# Designing a minibinder against a bacterial Uma2 family endonuclease

Target sequence: MTAGELLTLPDDGLRRHELVRGELRQVSPVGRRHGEIAGRVFALLDPFLRRSGLGRVMVEVGFRLESDPDTVLGPDVAFLARERITEVGEEAFVVGPPELAVEVVSPGDTYNEVHEKALDWLAFGARLVWVVAPRRRTVTVYRASDDIVVLDAEATLDGGEVVPGWSVLVAELFE

Starting binder sequence: SEEDRRDRRDALDLIAGTRAHGRDPGRPDAATLTLEQPDGSRVRFANARAAKLHFEELYDQATR

Modelled complex:
Amino acid sequence: MTAGELLTLPDDGLRRHELVRGELRQVSPVGRRHGEIAGRVFALLDPFLRRSGLGRVMVEVGFRLESDPDTVLGPDVAFLARERITEVGEEAFVVGPPELAVEVVSPGDTYNEVHEKALDWLAFGARLVWVVAPRRRTVTVYRASDDIVVLDAEATLDGGEVVPGWSVLVAELFE
Amino acid sequence: SEEDRRDRRDALDLIAGTRAHGRDPGRPDAATLTLEQPDGSRVRFANARAAKLHFEELYDQATR
């Protein structure tokens, strides 16, 4: 299956599909807590981004990461830098990775599954990945395979060079 | 279930394969501690509580 075929796939009640090297994957709907936290990440970024003009934060967006065969993945929350937005068709998947990908852990996820997904985002060229874990109220910040930092609720999460000047207390993600 | 047993084994294998690299010989600080995982990735912690929570999650996965 190609990315073009995925984009035009009829809505049959299965809302969340991904494509991995041409193979269609069904992604299960998330629980309420997962959705609330993903929404909170968006809400903590969006006002700052509207004021600063650094880029846009988004949800439910597919990213075309490989071609022939095609790979299309959707992180829970994504940030695109301003220079990427003028190159993106409004009705198409984004070509290439987001600068920031955010993944919220669900109860059925294993450490290795989420860790591998974060490293995959980096391998596709994301500059920053946040893994937000509601159970322990932590955020793991991936900048490279040798630069991974676990933050607890009392630590500060910042945007680094990707979203410069943005920061929040990690606890605010879980309020 | 068999999936639950596999997940526990995977978590135990990760813990067993992870190596610690301290900055201070003889007194590793969790804030300066680097853990090398079997895939070669390296994890650091903002503080001792972050390290504690990280290992508690791995332990819980290994024992559920």

All structures and outcomes here are computed, not measured in an experiment.

## 1. F45A

F45A is predicted to strengthen binding to the target. In the binder's third strand, F45 rests against target V150, which alanine only grazes. With the ring gone, binder H54 reaches V150 and binder E56 packs against target R136, although binder D7 and L14 lose their contacts and R44 loses its salt bridge to target D147. Removing bulk may let the binder's second helix settle more closely. F45A is carried forward as the running best.

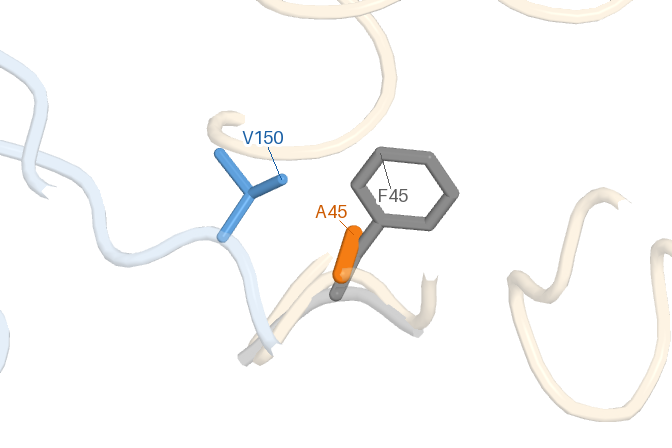
F45A beside target V150, with the old side chain gray, the new one orange and the target blue. Here and below, any dashes link polar atoms that lie close in one sampled model; a bond that most other predictions lack is treated as absent in the text.

## 2. Q61E

Q61E, applied to the running best, yields a far looser predicted binder. In the second helix, Q61 lies against target T110 and Y111. Glutamate keeps these contacts and adds hydrogen bonds to the backbone of target Y111 and N112, while binder E56 stops packing against target R136. The cost of partly burying a charge may outweigh the new bonds. Q61 stays.

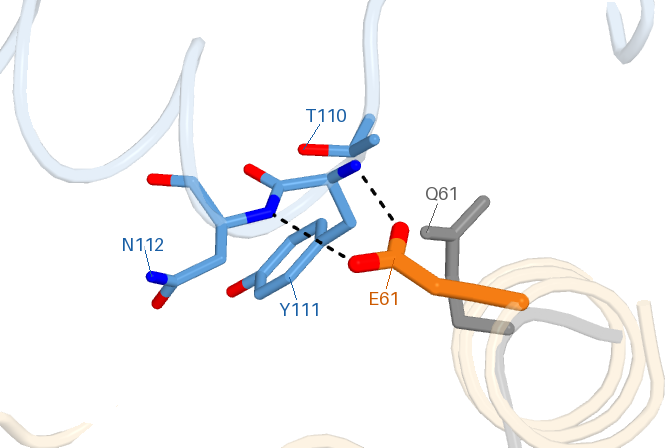
Q61E with target T110, Y111 and N112.

## 3. S41T

Predicted consequence of S41T: greatly weakened binding. In the third strand, S41 hydrogen-bonds to target H115, whereas threonine merely presses against it. Binder Q37 also loses its hydrogen bond to H115, and binder R42 its backbone bond to target S145. The extra methyl group probably disturbs a closely fitted polar cluster, so serine is retained.

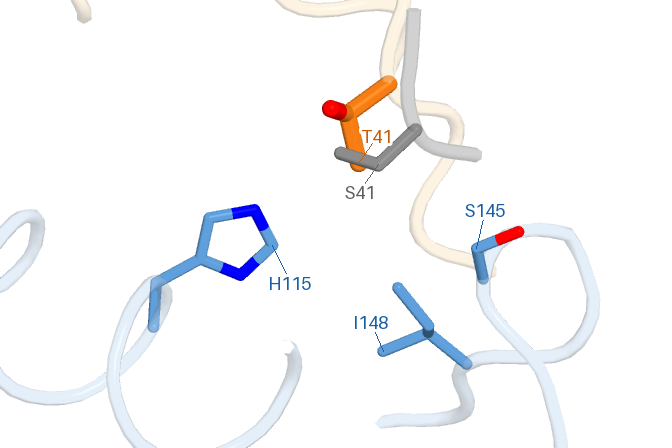
S41T with target H115, S145 and I148.

## 4. H54F

H54F sharply weakens modelled binding. From the second helix, H54 touches both target Y111 and V150, but phenylalanine touches only Y111. The hydrogen bond from binder Q37 to target H115 disappears too, as does the packing of binder E56 against target R136. The smaller, polar ring seems to fit this space better, and the running best keeps it.

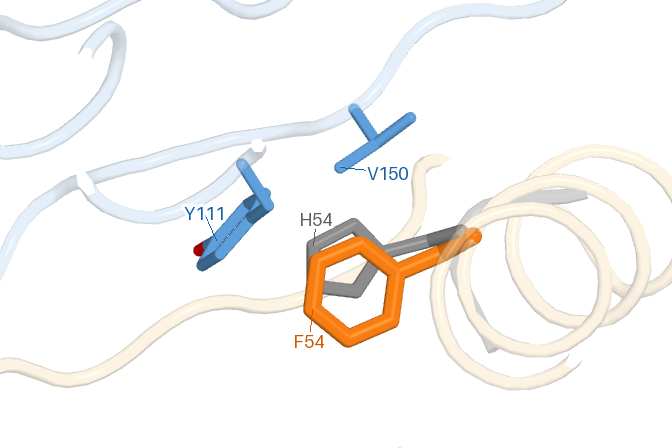
H54F with target Y111 and V150.

## 5. N47D

N47D yields a variant expected to bind much more loosely. In the loop before the second helix, N47 hydrogen-bonds to target D152. Aspartate has nearly the same shape but lacks the amide donor, and it puts a negative charge beside another. The lost bond and the repulsion likely explain the result. The change is dropped.

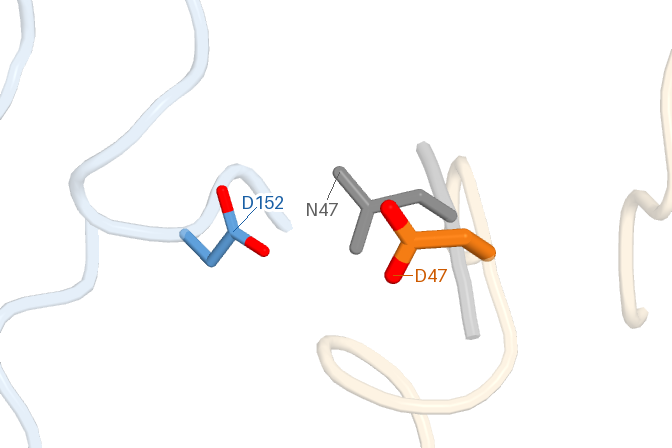
N47D beside target D152.

## 6. P28Y

Computed consequence of P28Y: strengthened binding. Position 28 lies in the binder's first strand, where neither residue makes a lasting contact with the target. Elsewhere, binder R42 gains a backbone hydrogen bond to target I148. Proline often suits strands poorly, so replacing it may help the sheet align, but the contacts do not establish this. The running best now carries F45A+P28Y.

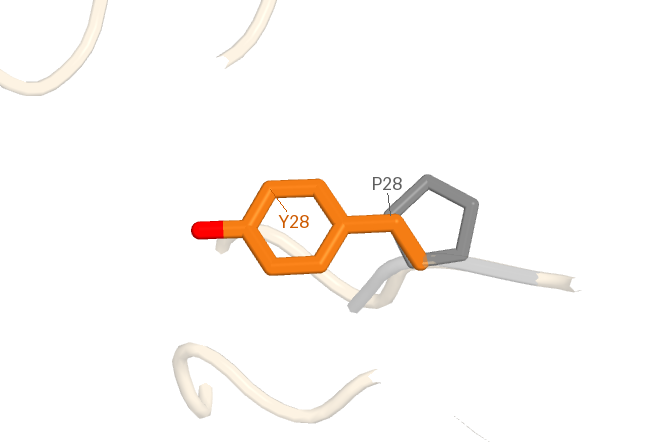
P28Y, with no target residue near enough to be drawn.

## 7. A46V

A46V leaves predicted binding essentially unchanged. Just past the third strand, A46 forms a backbone hydrogen bond with target V150. Valine preserves it and adds contact with target L151, while binder Q61 picks up interactions with target N112. These additions bring no clear benefit, so alanine remains.

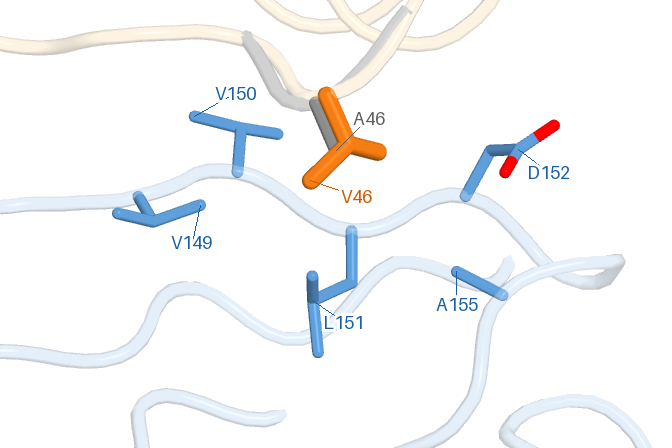
A46V among target V149, V150, L151, D152 and A155.

## 8. R49I

R49I yields a binder predicted to be about equivalent to the running best. In the second helix, both arginine and isoleucine lean against target D152. Arginine forms no salt bridge there in the running best, which may be why its charge is dispensable. The change is not kept.

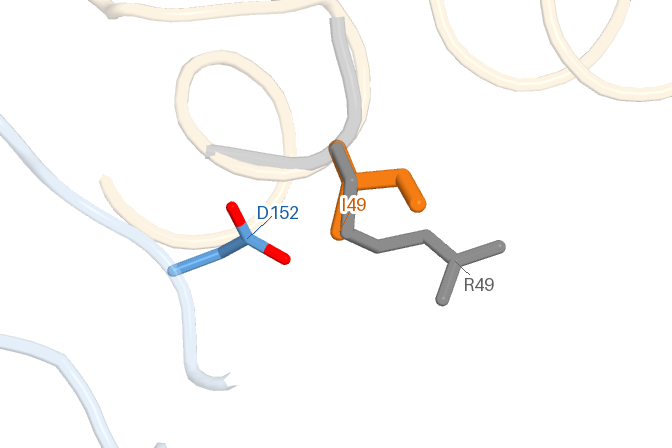
R49I beside target D152.

## 9. R23Q

Expected consequence of R23Q: preserved binding. This binder loop position has no persistent contact with the target before or after the change. Binder Q61 trades packing on target T110 for hydrogen bonding and packing with N112, to no evident net effect. R23 stays.

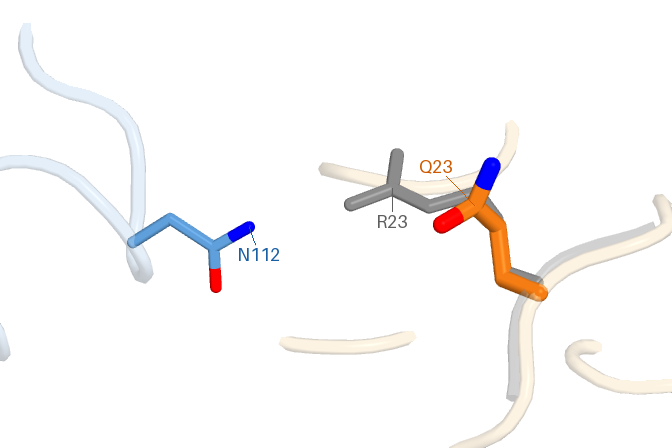
R23Q with target N112.

## 10. A50I

A50I is predicted to weaken binding severely. In the second helix, A50 nestles against target V150 and L151. Isoleucine touches V150 and D152 instead, and along the helix binder R49, L53 and E56 lose their packing against target D152, T138 and R136, respectively. The branched side chain probably wedges the helix away, and a new salt bridge from R49 to D152 does not compensate. Alanine is retained.

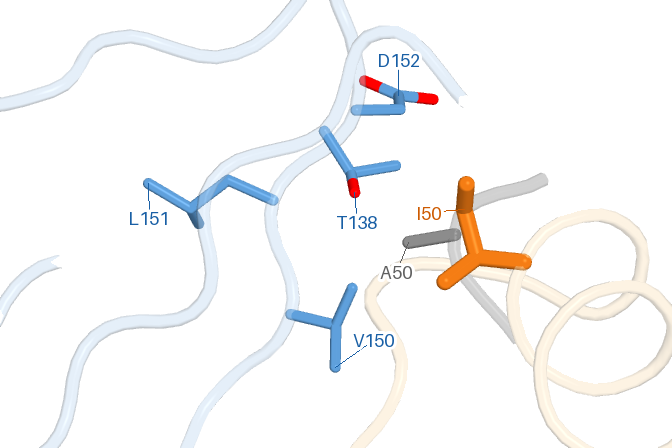
A50I with target T138, V150, L151 and D152.

## 11. R64S

R64S yields a variant with about the same modelled affinity as the running best. The binder's last residue only brushes target P107, and serine makes no stable contact, so there is apparently little to lose. The running best stands.

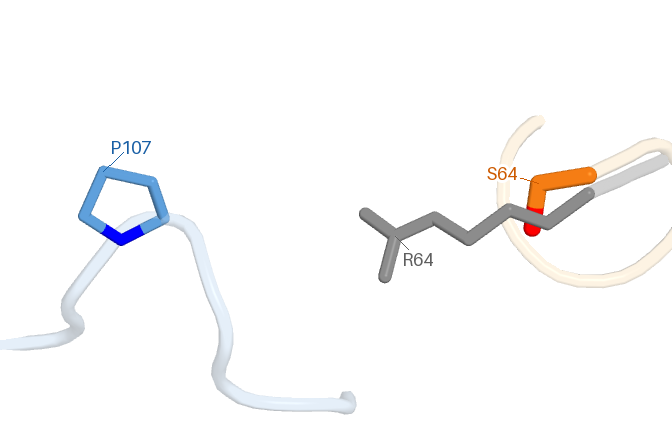
R64S near target P107.

## 12. R44I

Predicted consequence of R44I: largely preserved binding. In the third strand, R44 pairs through its backbone with target I148 and V150 and lies against V149. Isoleucine loses the V149 contact but keeps the pairing, which suggests that the backbone matters most here. The change is not adopted.

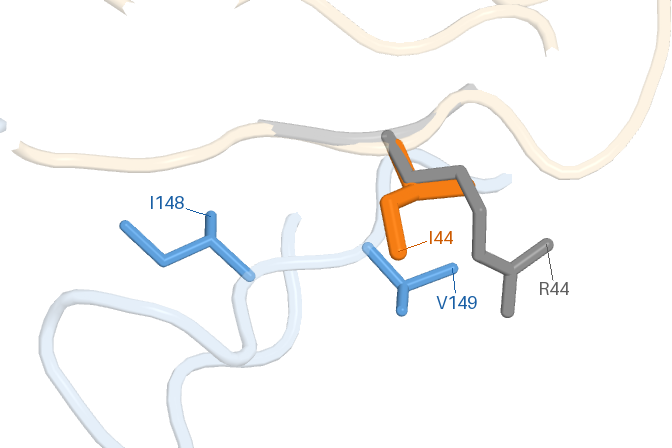
R44I with target I148 and V149.

## 13. L53S

L53S leaves computed binding about where it was. In the second helix, L53 sits against target R136 and T138, which serine scarcely reaches. Binder E56 also loses its packing on R136, but binder R49 gains salt bridges to target D152 and E154, and binder A50 meets D152. These gains may offset the losses. L53 stays.

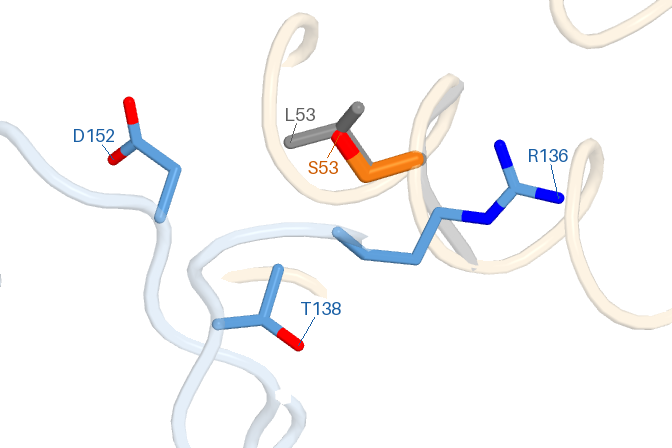
L53S with target R136, T138 and D152.

## 14. L53R

L53R yields a binder expected to roughly match the running best. Arginine keeps the contact with target T138 but not with the likewise positive R136. Elsewhere, binder A50 and E56 gain contacts, while binder R42 and Q61 lose hydrogen bonds. Since both serine and arginine are tolerated, this position appears permissive. Leucine remains.

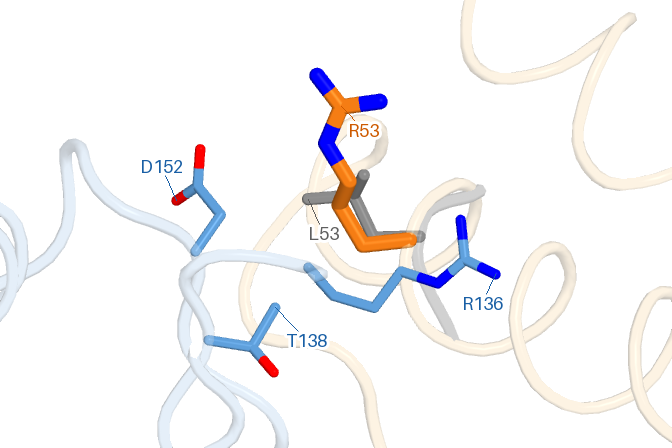
L53R with target R136, T138 and D152.

## 15. A46F

Modelled consequence of A46F: preserved binding. Phenylalanine keeps this loop residue's backbone bond to target V150 and lays its ring against target L151 and A155. There seems to be room for bulk but little reward for it, and the change is set aside.

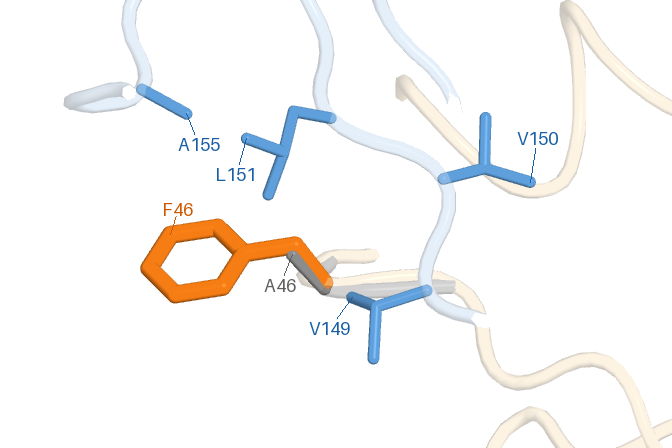
A46F among target V149, V150, L151 and A155.

## 16. A46I

A46I leaves predicted binding much the same. Isoleucine adds packing against target V149 and L151 and maintains the backbone bond to V150. Every residue tried here shares that bond, so it plausibly matters more than the side chain. Alanine stays.

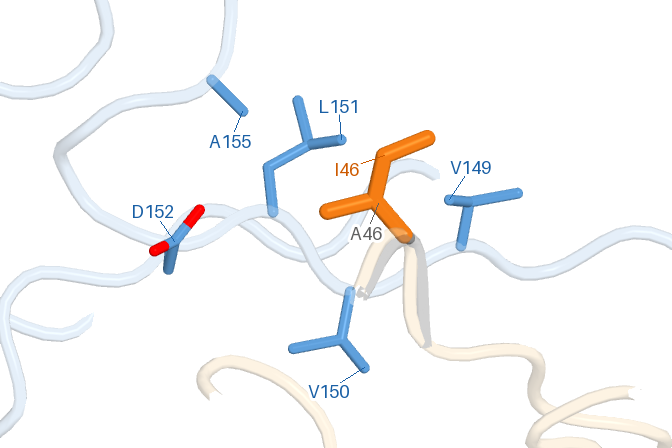
A46I among target V149, V150, L151, D152 and A155.

## The final design

The overall best is P28Y+F45A, which has a confidently modelled interface and is predicted to bind far better than the start.

Final sequence: SEEDRRDRRDALDLIAGTRAHGRDPGRYDAATLTLEQPDGSRVRAANARAAKLHFEELYDQATR

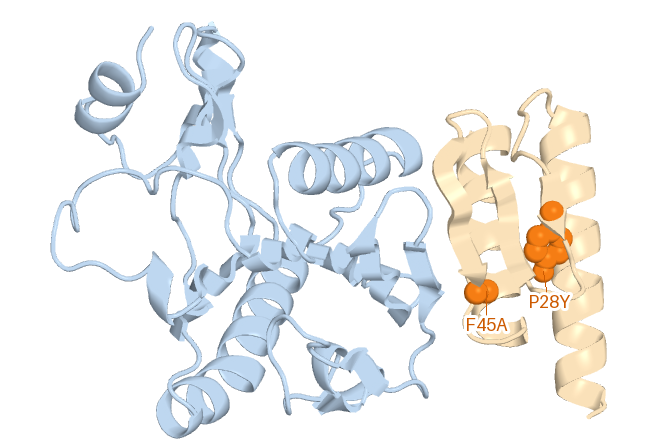
The final complex, with the target pale blue, the binder pale orange and the changed side chains, Y28 and A45, as orange spheres.

## What this target wants from a binder

The predictions favor a binder whose backbone at R42, R44 and A46 pairs with target S145, I148 and V150. Beside this pairing, polar binder residues Q37, D39 and S41 hydrogen-bond to target H115, and binder N47 does so to target D152. The binder's second helix covers target Y111 with H54, L58 and Q61, and offers acidic E56, E57 and D60 to the target's basic R135 and R136 patch, although no variant tests those acids directly.

On the binder, the predictions prefer small side chains at 45 and 50, serine at 41, histidine at 54, neutral amides at 47 and 61, and tyrosine over proline at 28, away from the interface. Positions 23, 44, 46, 49, 53 and 64 tolerate the changes tried without clear gain. The predictions argue against added bulk at 41 or 50, phenylalanine at 45 or 54, and negative charge at 47 or 61.